Biochemist: A tryptophan sits near one end of this largely helical site on a DUF1492 domain-containing protein from Megasphaera elsdenii. The design is a 78-residue minibinder with two helices.

Target: MSEAEEYLNTIRRLDARLRVKEHERKRLEDDICSLSAIDYSNSHVAGGKPLDISDKIARLDDIIRRANEEWDAFIDRRAEAASLIEQIEDPDQRDVLMGYYVWCFSWADVMADIGVGKTKLFELKRDAMAHFEVIYAKNAAFLKLRTQTDKDELERNGAN

Starting binder: MSLAELEHRFRRVYEVVRGTIQEALDLLREAAEDESLSEEEKREYRREARRILREAFAFAREGEEIWRREYREERRRR

Modelled complex:
Amino acid sequence: MSEAEEYLNTIRRLDARLRVKEHERKRLEDDICSLSAIDYSNSHVAGGKPLDISDKIARLDDIIRRANEEWDAFIDRRAEAASLIEQIEDPDQRDVLMGYYVWCFSWADVMADIGVGKTKLFELKRDAMAHFEVIYAKNAAFLKLRTQTDKDELERNGAN
Amino acid sequence: MSLAELEHRFRRVYEVVRGTIQEALDLLREAAEDESLSEEEKREYRREARRILREAFAFAREGEEIWRREYREERRRR
Repeated sequence: MSEAEEYLNTIRRLDARLRVKEHERKRLEDDICSLSAIDYSNSHVAGGKPLDISDKIARLDDIIRRANEEWDAFIDRRAEAASLIEQIEDPDQRDVLMGYYVWCFSWADVMADIGVGKTKLFELKRDAMAHFEVIYAKNAAFLKLRTQTDKDELERNGAN
Repeated sequence: MSLAELEHRFRRVYEVVRGTIQEALDLLREAAEDESLSEEEKREYRREARRILREAFAFAREGEEIWRREYREERRRR
């Protein structure tokens, strides 16, 4: 996988990470907000030493804050990638990269949106990526650092 | 959609939900910490906080889904 393709793929990984964090937030939100009067009156939870409700609320706050920071970074990356993709002259090539990498649609959705089948899609993607690689190369040091920064954040947050 | 418009829309969604989320977290803290609240009042605070959180995050998700749909419809009209 080229460095240019890796740059674009990192945007899709940020999107997937945000969806995972949304799921985690919903689970903890439901846990906190559905606590029964029994849970409050007993202060004990089955399965060992329970988390304090204040600790759960602080954890929810942290998850939300981290997710908002990641969402902000995701917006920045989509805008940056879009500005680079817009330099491609062919509108179908732009639409392939915009749809898949910036809006994170499926390949099936991209094919439907452009009105092409799989063979034409692969040709468009190949040609679009070749043009994007030239555009990427004009800023390669900066964009490579951007990609590495995002990968480091994805690994750090994934460990947590 | 222009690059500037895209950035503006996403930033506005973030700013709108932040304050509302903090209000919901404050309700949860009050329900956990205020000994003068009855158990019924604590349950009401938790229900209200849950409603606020769900609405704030649904607003953000639905906004982005609308923009994704608008982009797709614009391309299909070509």

Structural biologist: That residue is the target's Trp103. The structures, and every verdict on whether binding rises, falls or holds, are computed rather than measured. Each variant is made from the working design, the best so far, and compared with it.

Biochemist: Binder Arg68, on the second helix, pairs with target Asp15 and lies against Trp103 and Phe105. What does R68V do to target engagement?

Structural biologist: Predicted engagement weakens greatly. No reliable pose emerges, but valine may be too short to cover the aromatic rings.

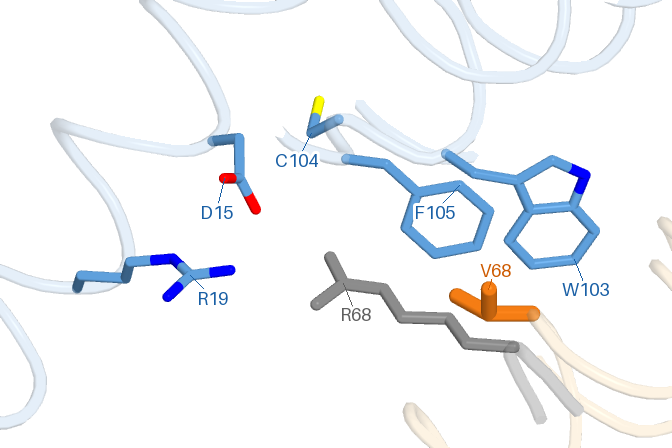
R68V overlaid on the earlier pose, with the old side chain gray, the new one orange, and target residues including Asp15, Trp103 and Phe105 blue. Dashes in these pictures mark polar contacts in a single prediction; the text counts only contacts that most of the models share.

Biochemist: How would you characterise R68F, at that same position?

Structural biologist: Very unfavourable for predicted binding, with no dependable placement. Bulk apparently isn't enough; arginine's flexible reach or polar tip may matter.

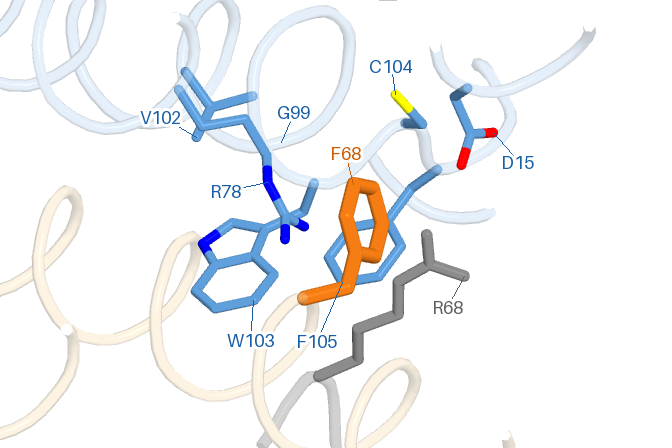
R68F overlaid on the earlier pose, near target Asp15, Trp103 and Phe105.

Biochemist: Binder Arg72 touches target Phe105 and forms salt bridges with Asp109 and Asp113, and binder Arg76 shares Asp113. Is R72Y with R76H neutral?

Structural biologist: No, it's predicted to be highly detrimental. The pose is uncertain, but both substitutions withdraw positive charge from an acidic patch, a plausible cause.

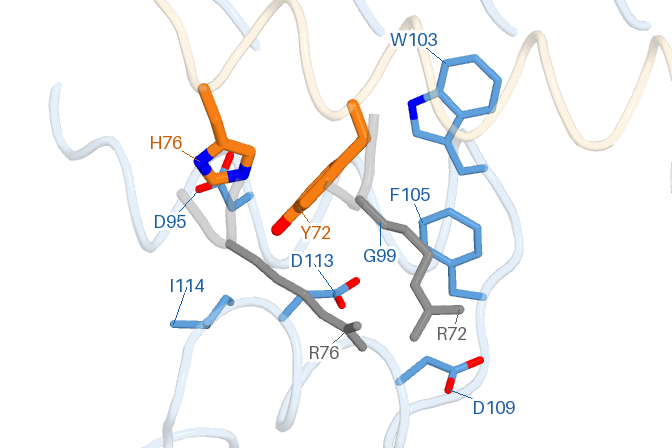
R72Y and R76H overlaid on the earlier pose, near target Phe105, Asp109 and Asp113.

Biochemist: On the second helix, binder Phe57 meets target Arg25 and Ile64, while binder Tyr71 meets target Trp103 and Phe105. Is the target held less tightly after F57Y with Y71R?

Structural biologist: Yes, far less tightly in the prediction, with no settled arrangement. Two aromatic contacts change together, so this variant can't apportion blame.

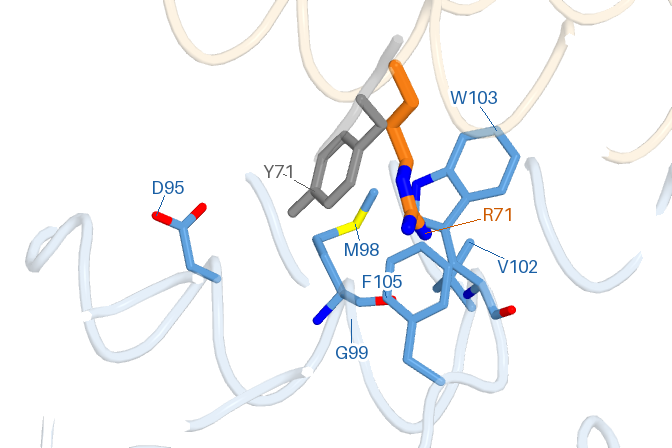
Y71R overlaid on the earlier pose, near target Asp95, Trp103 and Phe105.

Biochemist: Which way does affinity move with F57Y alone?

Structural biologist: Predicted affinity moves downward, though less steeply, suggesting Y71R adds harm of its own. The placement is doubtful, but the extra hydroxyl may be awkward to bury beside target Ile64.

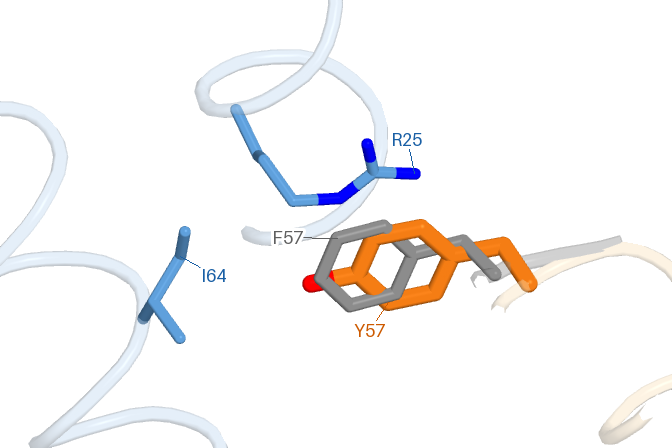
F57Y with target Arg25 and Ile64.

Biochemist: Binder Ala32, on the first helix, only grazes target Ile53 and Ile57. What do you expect from A32L with F57L?

Structural biologist: I expect much weaker engagement. Without a trustworthy pose, I can't distinguish crowding at position 32 from loss of the ring at 57.

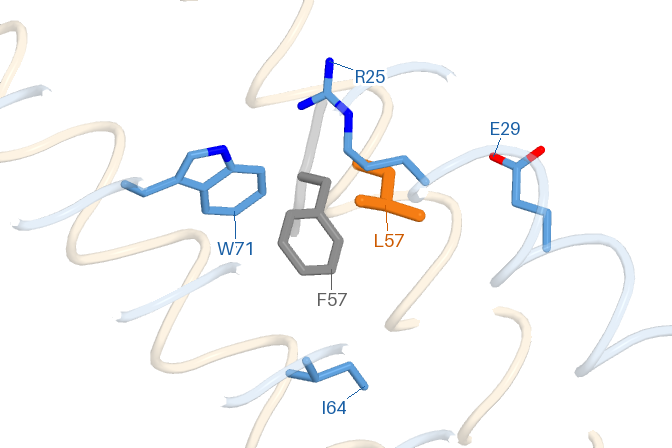
F57L with target Arg25, Glu29, Ile64 and Trp71.

Biochemist: What is the effect of R76K, where the binder's arginine pairs with target Asp113?

Structural biologist: Unfavourable: computed binding suffers, and the complex is poorly defined. The charge survives, so arginine's longer reach or forked hydrogen-bonding tip may count.

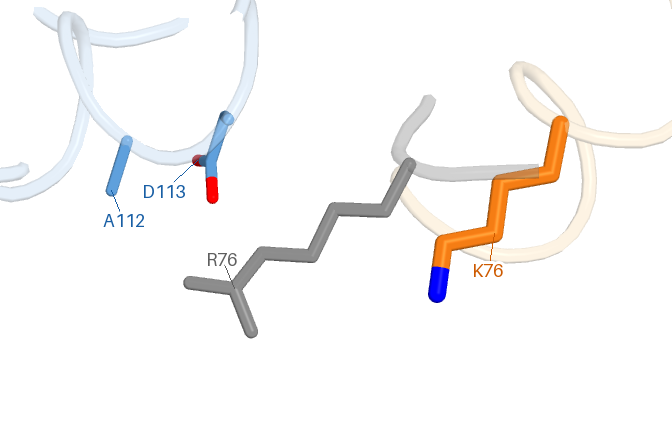
R76K overlaid on the earlier pose, near target Ala112 and Asp113.

Biochemist: Binder Phe10, on the first helix, rests against target Ile75, Arg78 and Trp103. Is F10L with A32V neutral?

Structural biologist: No, it's expected to be severely detrimental, and no convincing pose appears. Either branched side chain might fit badly, but neither is isolated.

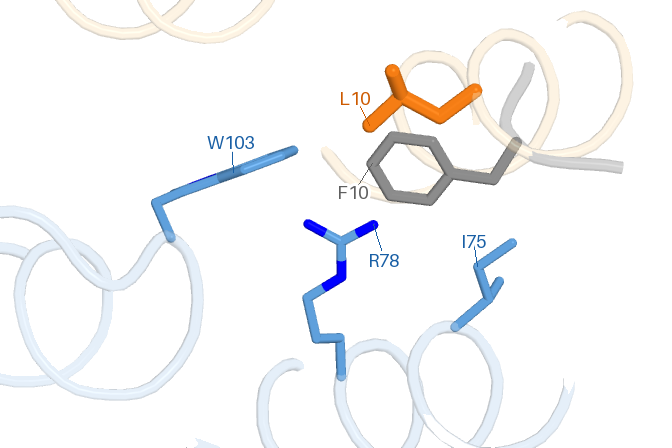
F10L with target Ile75, Arg78 and Trp103.

Biochemist: Does F10M alone loosen binding?

Structural biologist: No, modelled binding is about equally tight. Methionine reaches the same target residues, so a flexible hydrophobic chain can apparently stand in for the ring. The working design keeps Phe10.

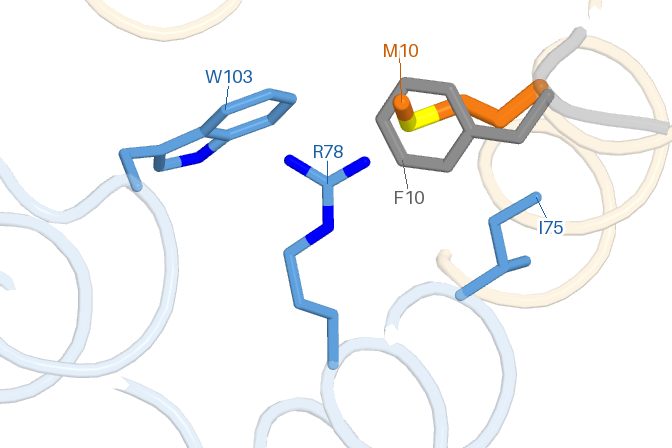
F10M with target Ile75, Arg78 and Trp103.

Biochemist: Binder Arg29, on the first helix, forms a salt bridge with target Asp61. Where does affinity go with R29K?

Structural biologist: Sharply downward, by prediction. The geometry is unresolved, but as at position 76, charge alone seems insufficient.

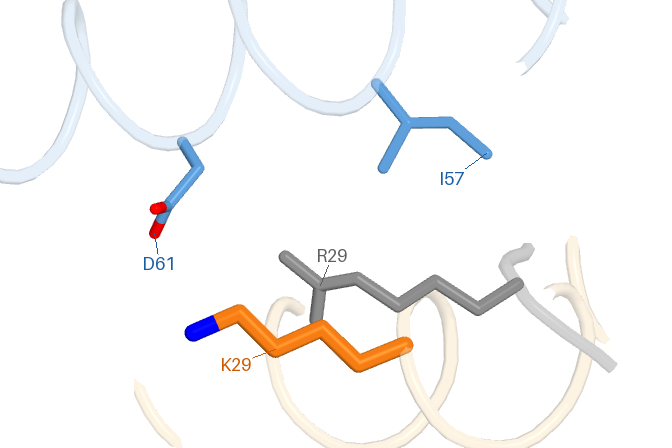
R29K with target Ile57 and Asp61.

Biochemist: Leu3, near the binder's start, touches target Ala79. Predict the consequence of L3S with Y71R, again replacing the tyrosine beside target Trp103.

Structural biologist: Far weaker engagement is expected, with no clear binding mode. Both substitutions put more polar groups at packing contacts, and either could contribute.

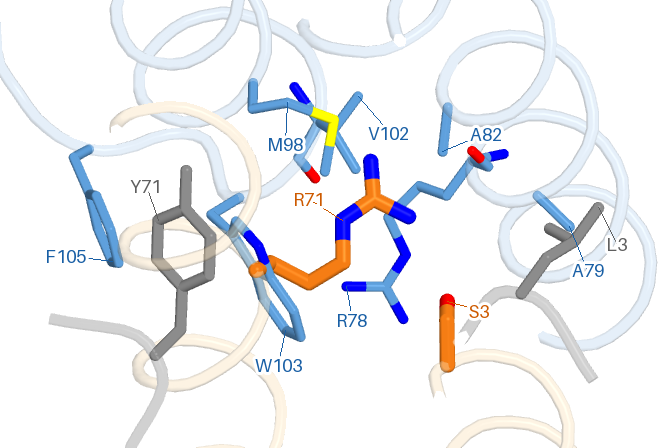
L3S and Y71R overlaid on the earlier pose, near target Ala79, Trp103 and Phe105.

Biochemist: Binder Val13, on the first helix, has no consistent target contact. How would you describe V13I?

Structural biologist: Unfavourable: predicted binding suffers and the pose becomes unreliable. The contacts don't explain why.

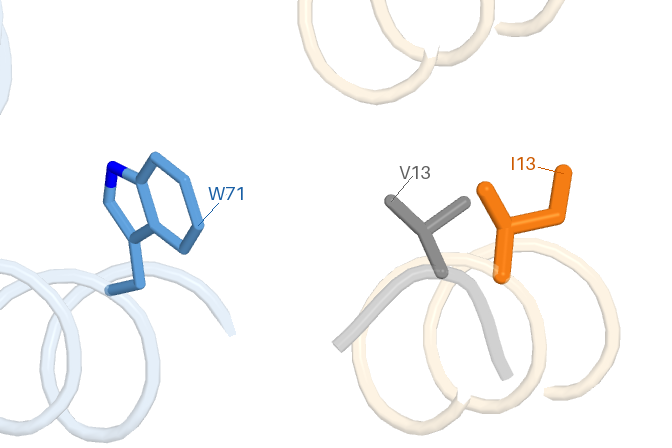
V13I with target Trp71.

Biochemist: Binder Glu7, on the same helix, just brushes target Ala79. Is E7F neutral?

Structural biologist: No, it's predicted to be strongly beneficial. Phe7 nestles against target Arg78, Ala79, Val102 and Trp103, probably filling a largely hydrophobic patch that suits a carboxylate poorly. Binder Arg68 loses its bridge to target Asp15, which thus seems dispensable. E7F enters the working design.

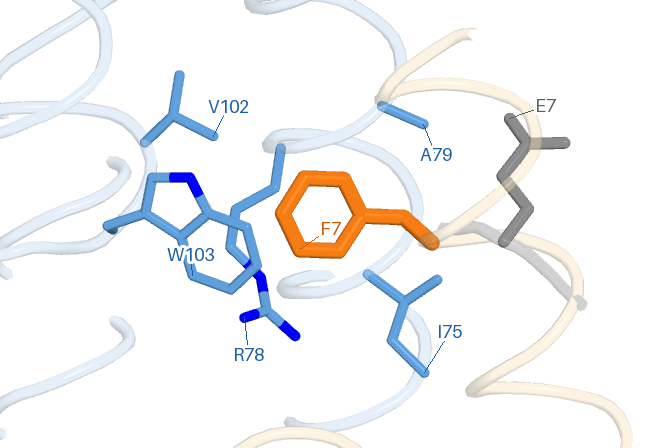
E7F with target Ile75, Arg78, Ala79, Val102 and Trp103.

Biochemist: Binder Tyr14 now hydrogen-bonds to target Asn68 and leans on target Trp71, while binder Tyr71 still touches target Trp103 and Phe105. Is the target bound less tightly after Y14R with Y71W?

Structural biologist: No, more tightly, according to the prediction. Arg14 keeps that hydrogen bond and lies along target Trp71 and Ile75. The binder's new Trp71 retains its aromatic partners and adds target Asp95, Met98 and Gly99. Broader packing may explain the gain, but neither substitution earns separate credit. Both are carried forward.

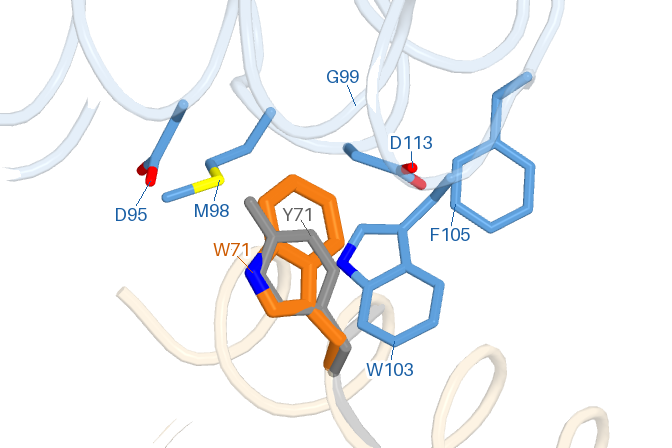
Y71W with target Asp95, Met98, Gly99, Trp103 and Phe105.

Biochemist: Binder Leu6 also touches target Trp103. Which direction does affinity take with L6I?

Structural biologist: Predicted affinity stays roughly put. Isoleucine hardly reaches the ring, suggesting this contact contributes little. The working design keeps Leu6.

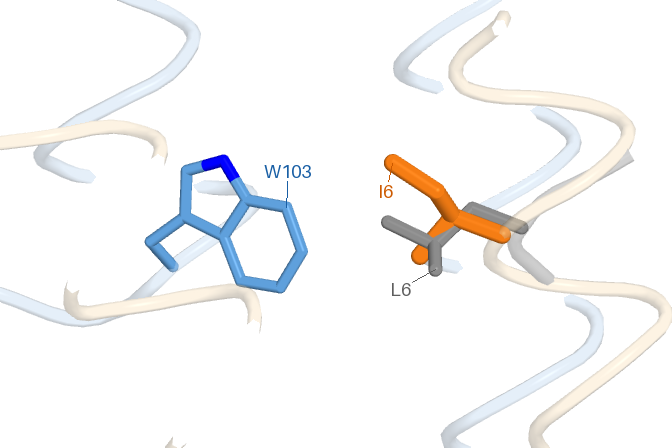
L6I with target Trp103.

Biochemist: Binder Ile21, midway along the first helix, sits against target Ile64. What follows from I21F?

Structural biologist: The prediction is weaker engagement. The ring keeps Ile64 and adds target Asn68, but binder Leu53 loses Ile64, and binder Arg46 loses its hold on target Ile32. The extra bulk may displace its neighbours.

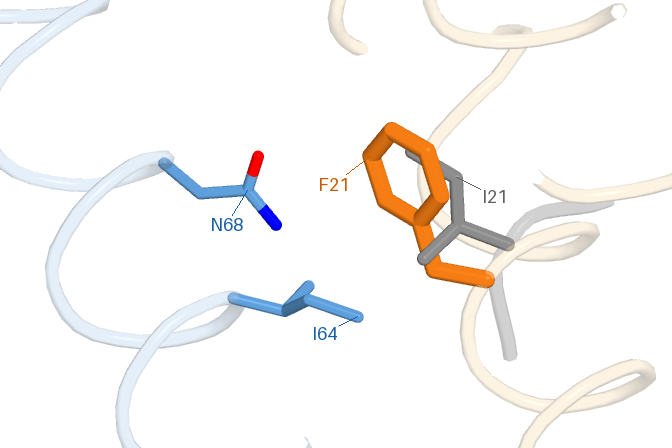
I21F with target Ile64 and Asn68.

Biochemist: Binder Leu53 touches target Glu29 and Ile64, and binder Phe57 now meets target Arg25, Ile64 and Trp71. How would you characterise L53M with F57M?

Structural biologist: Unfavourable for modelled binding. Met53 retains only Glu29, and Met57 only Arg25. Losing the hydrophobic partners is the likely cost, though the substitutions can't be separated.

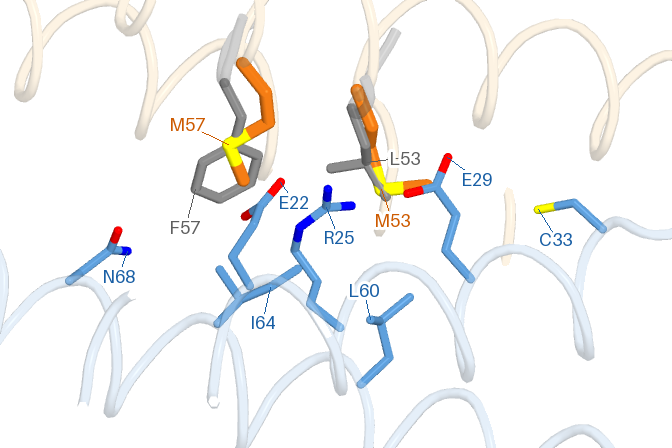
L53M and F57M with target Arg25, Glu29 and Ile64.

Biochemist: Binder Arg18, on the first helix, pairs with target Asp72. Is R18M with F57M neutral?

Structural biologist: No, it's predicted to be detrimental. Met18 trades the salt bridge for contact with target Ile64 and Asn68, while Met57 again misses target Ile64 and Trp71. Either loss could matter.

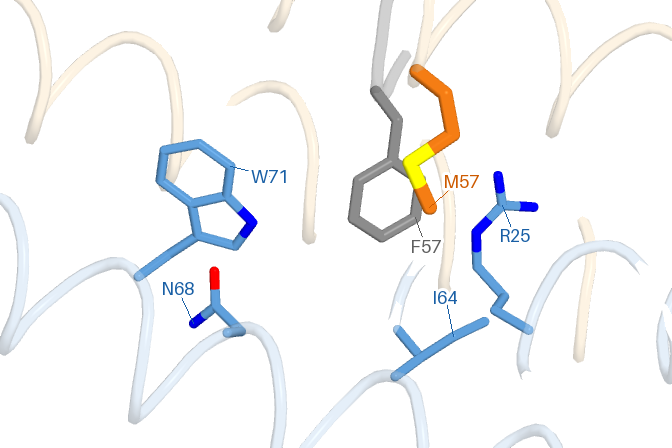
F57M with target Arg25, Ile64, Asn68 and Trp71.

Biochemist: Binder Ala60, a turn beyond Phe57, lies against target Trp71. Is the target held less tightly after F57E with A60N?

Structural biologist: Yes, less tightly, as computed. Glu57 only skims target Arg25, and Asn60 scarcely reaches target Trp71. Polar side chains probably suit this surface poorly, though their individual shares are unknown.

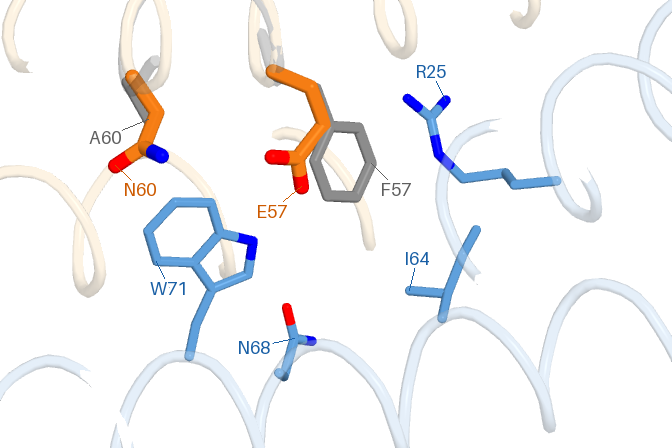
F57E and A60N with target Arg25, Ile64, Asn68 and Trp71.

Biochemist: Which design is best overall?

Structural biologist: The one carrying E7F, Y14R and Y71W, predicted to bind far better than the start, with a confidently modelled interface.

Its sequence: MSLAELFHRFRRVREVVRGTIQEALDLLREAAEDESLSEEEKREYRREARRILREAFAFAREGEEIWRREWREERRRR

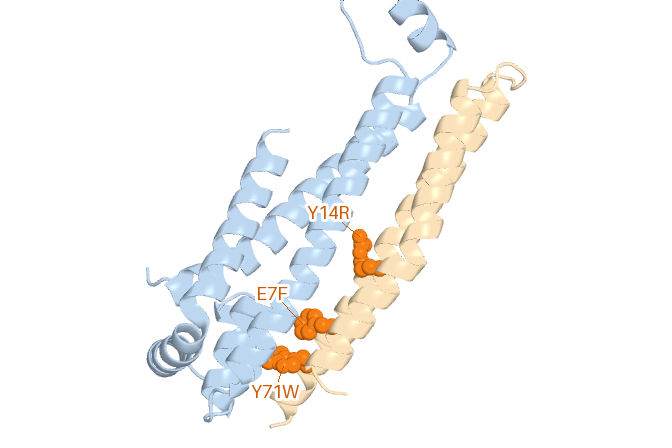
The whole final complex, with the target pale blue, the binder pale orange and the side chains that differ from the start as orange spheres.

Biochemist: What does this target want from a binder?

Structural biologist: The predictions favour hydrophobic cover around target Trp103: phenylalanine at binder position 7, phenylalanine or methionine at 10, and tryptophan at 71, the last supported only together with binder Arg14. Around target Ile64 and Trp71, they favour keeping binder Ile21, Leu53, Phe57 and Ala60. They also favour arginine at binder positions 29 and 68, and facing target aspartates at 18, 72 and 76, although the evidence for 18, 53, 60 and 72 comes only from paired substitutions. They disfavour lysine at 29 or 76, extra bulk at 13 or 21, and every variant that replaces Phe57, enlarges Ala32 or puts arginine at 71, though most of those carry a second substitution.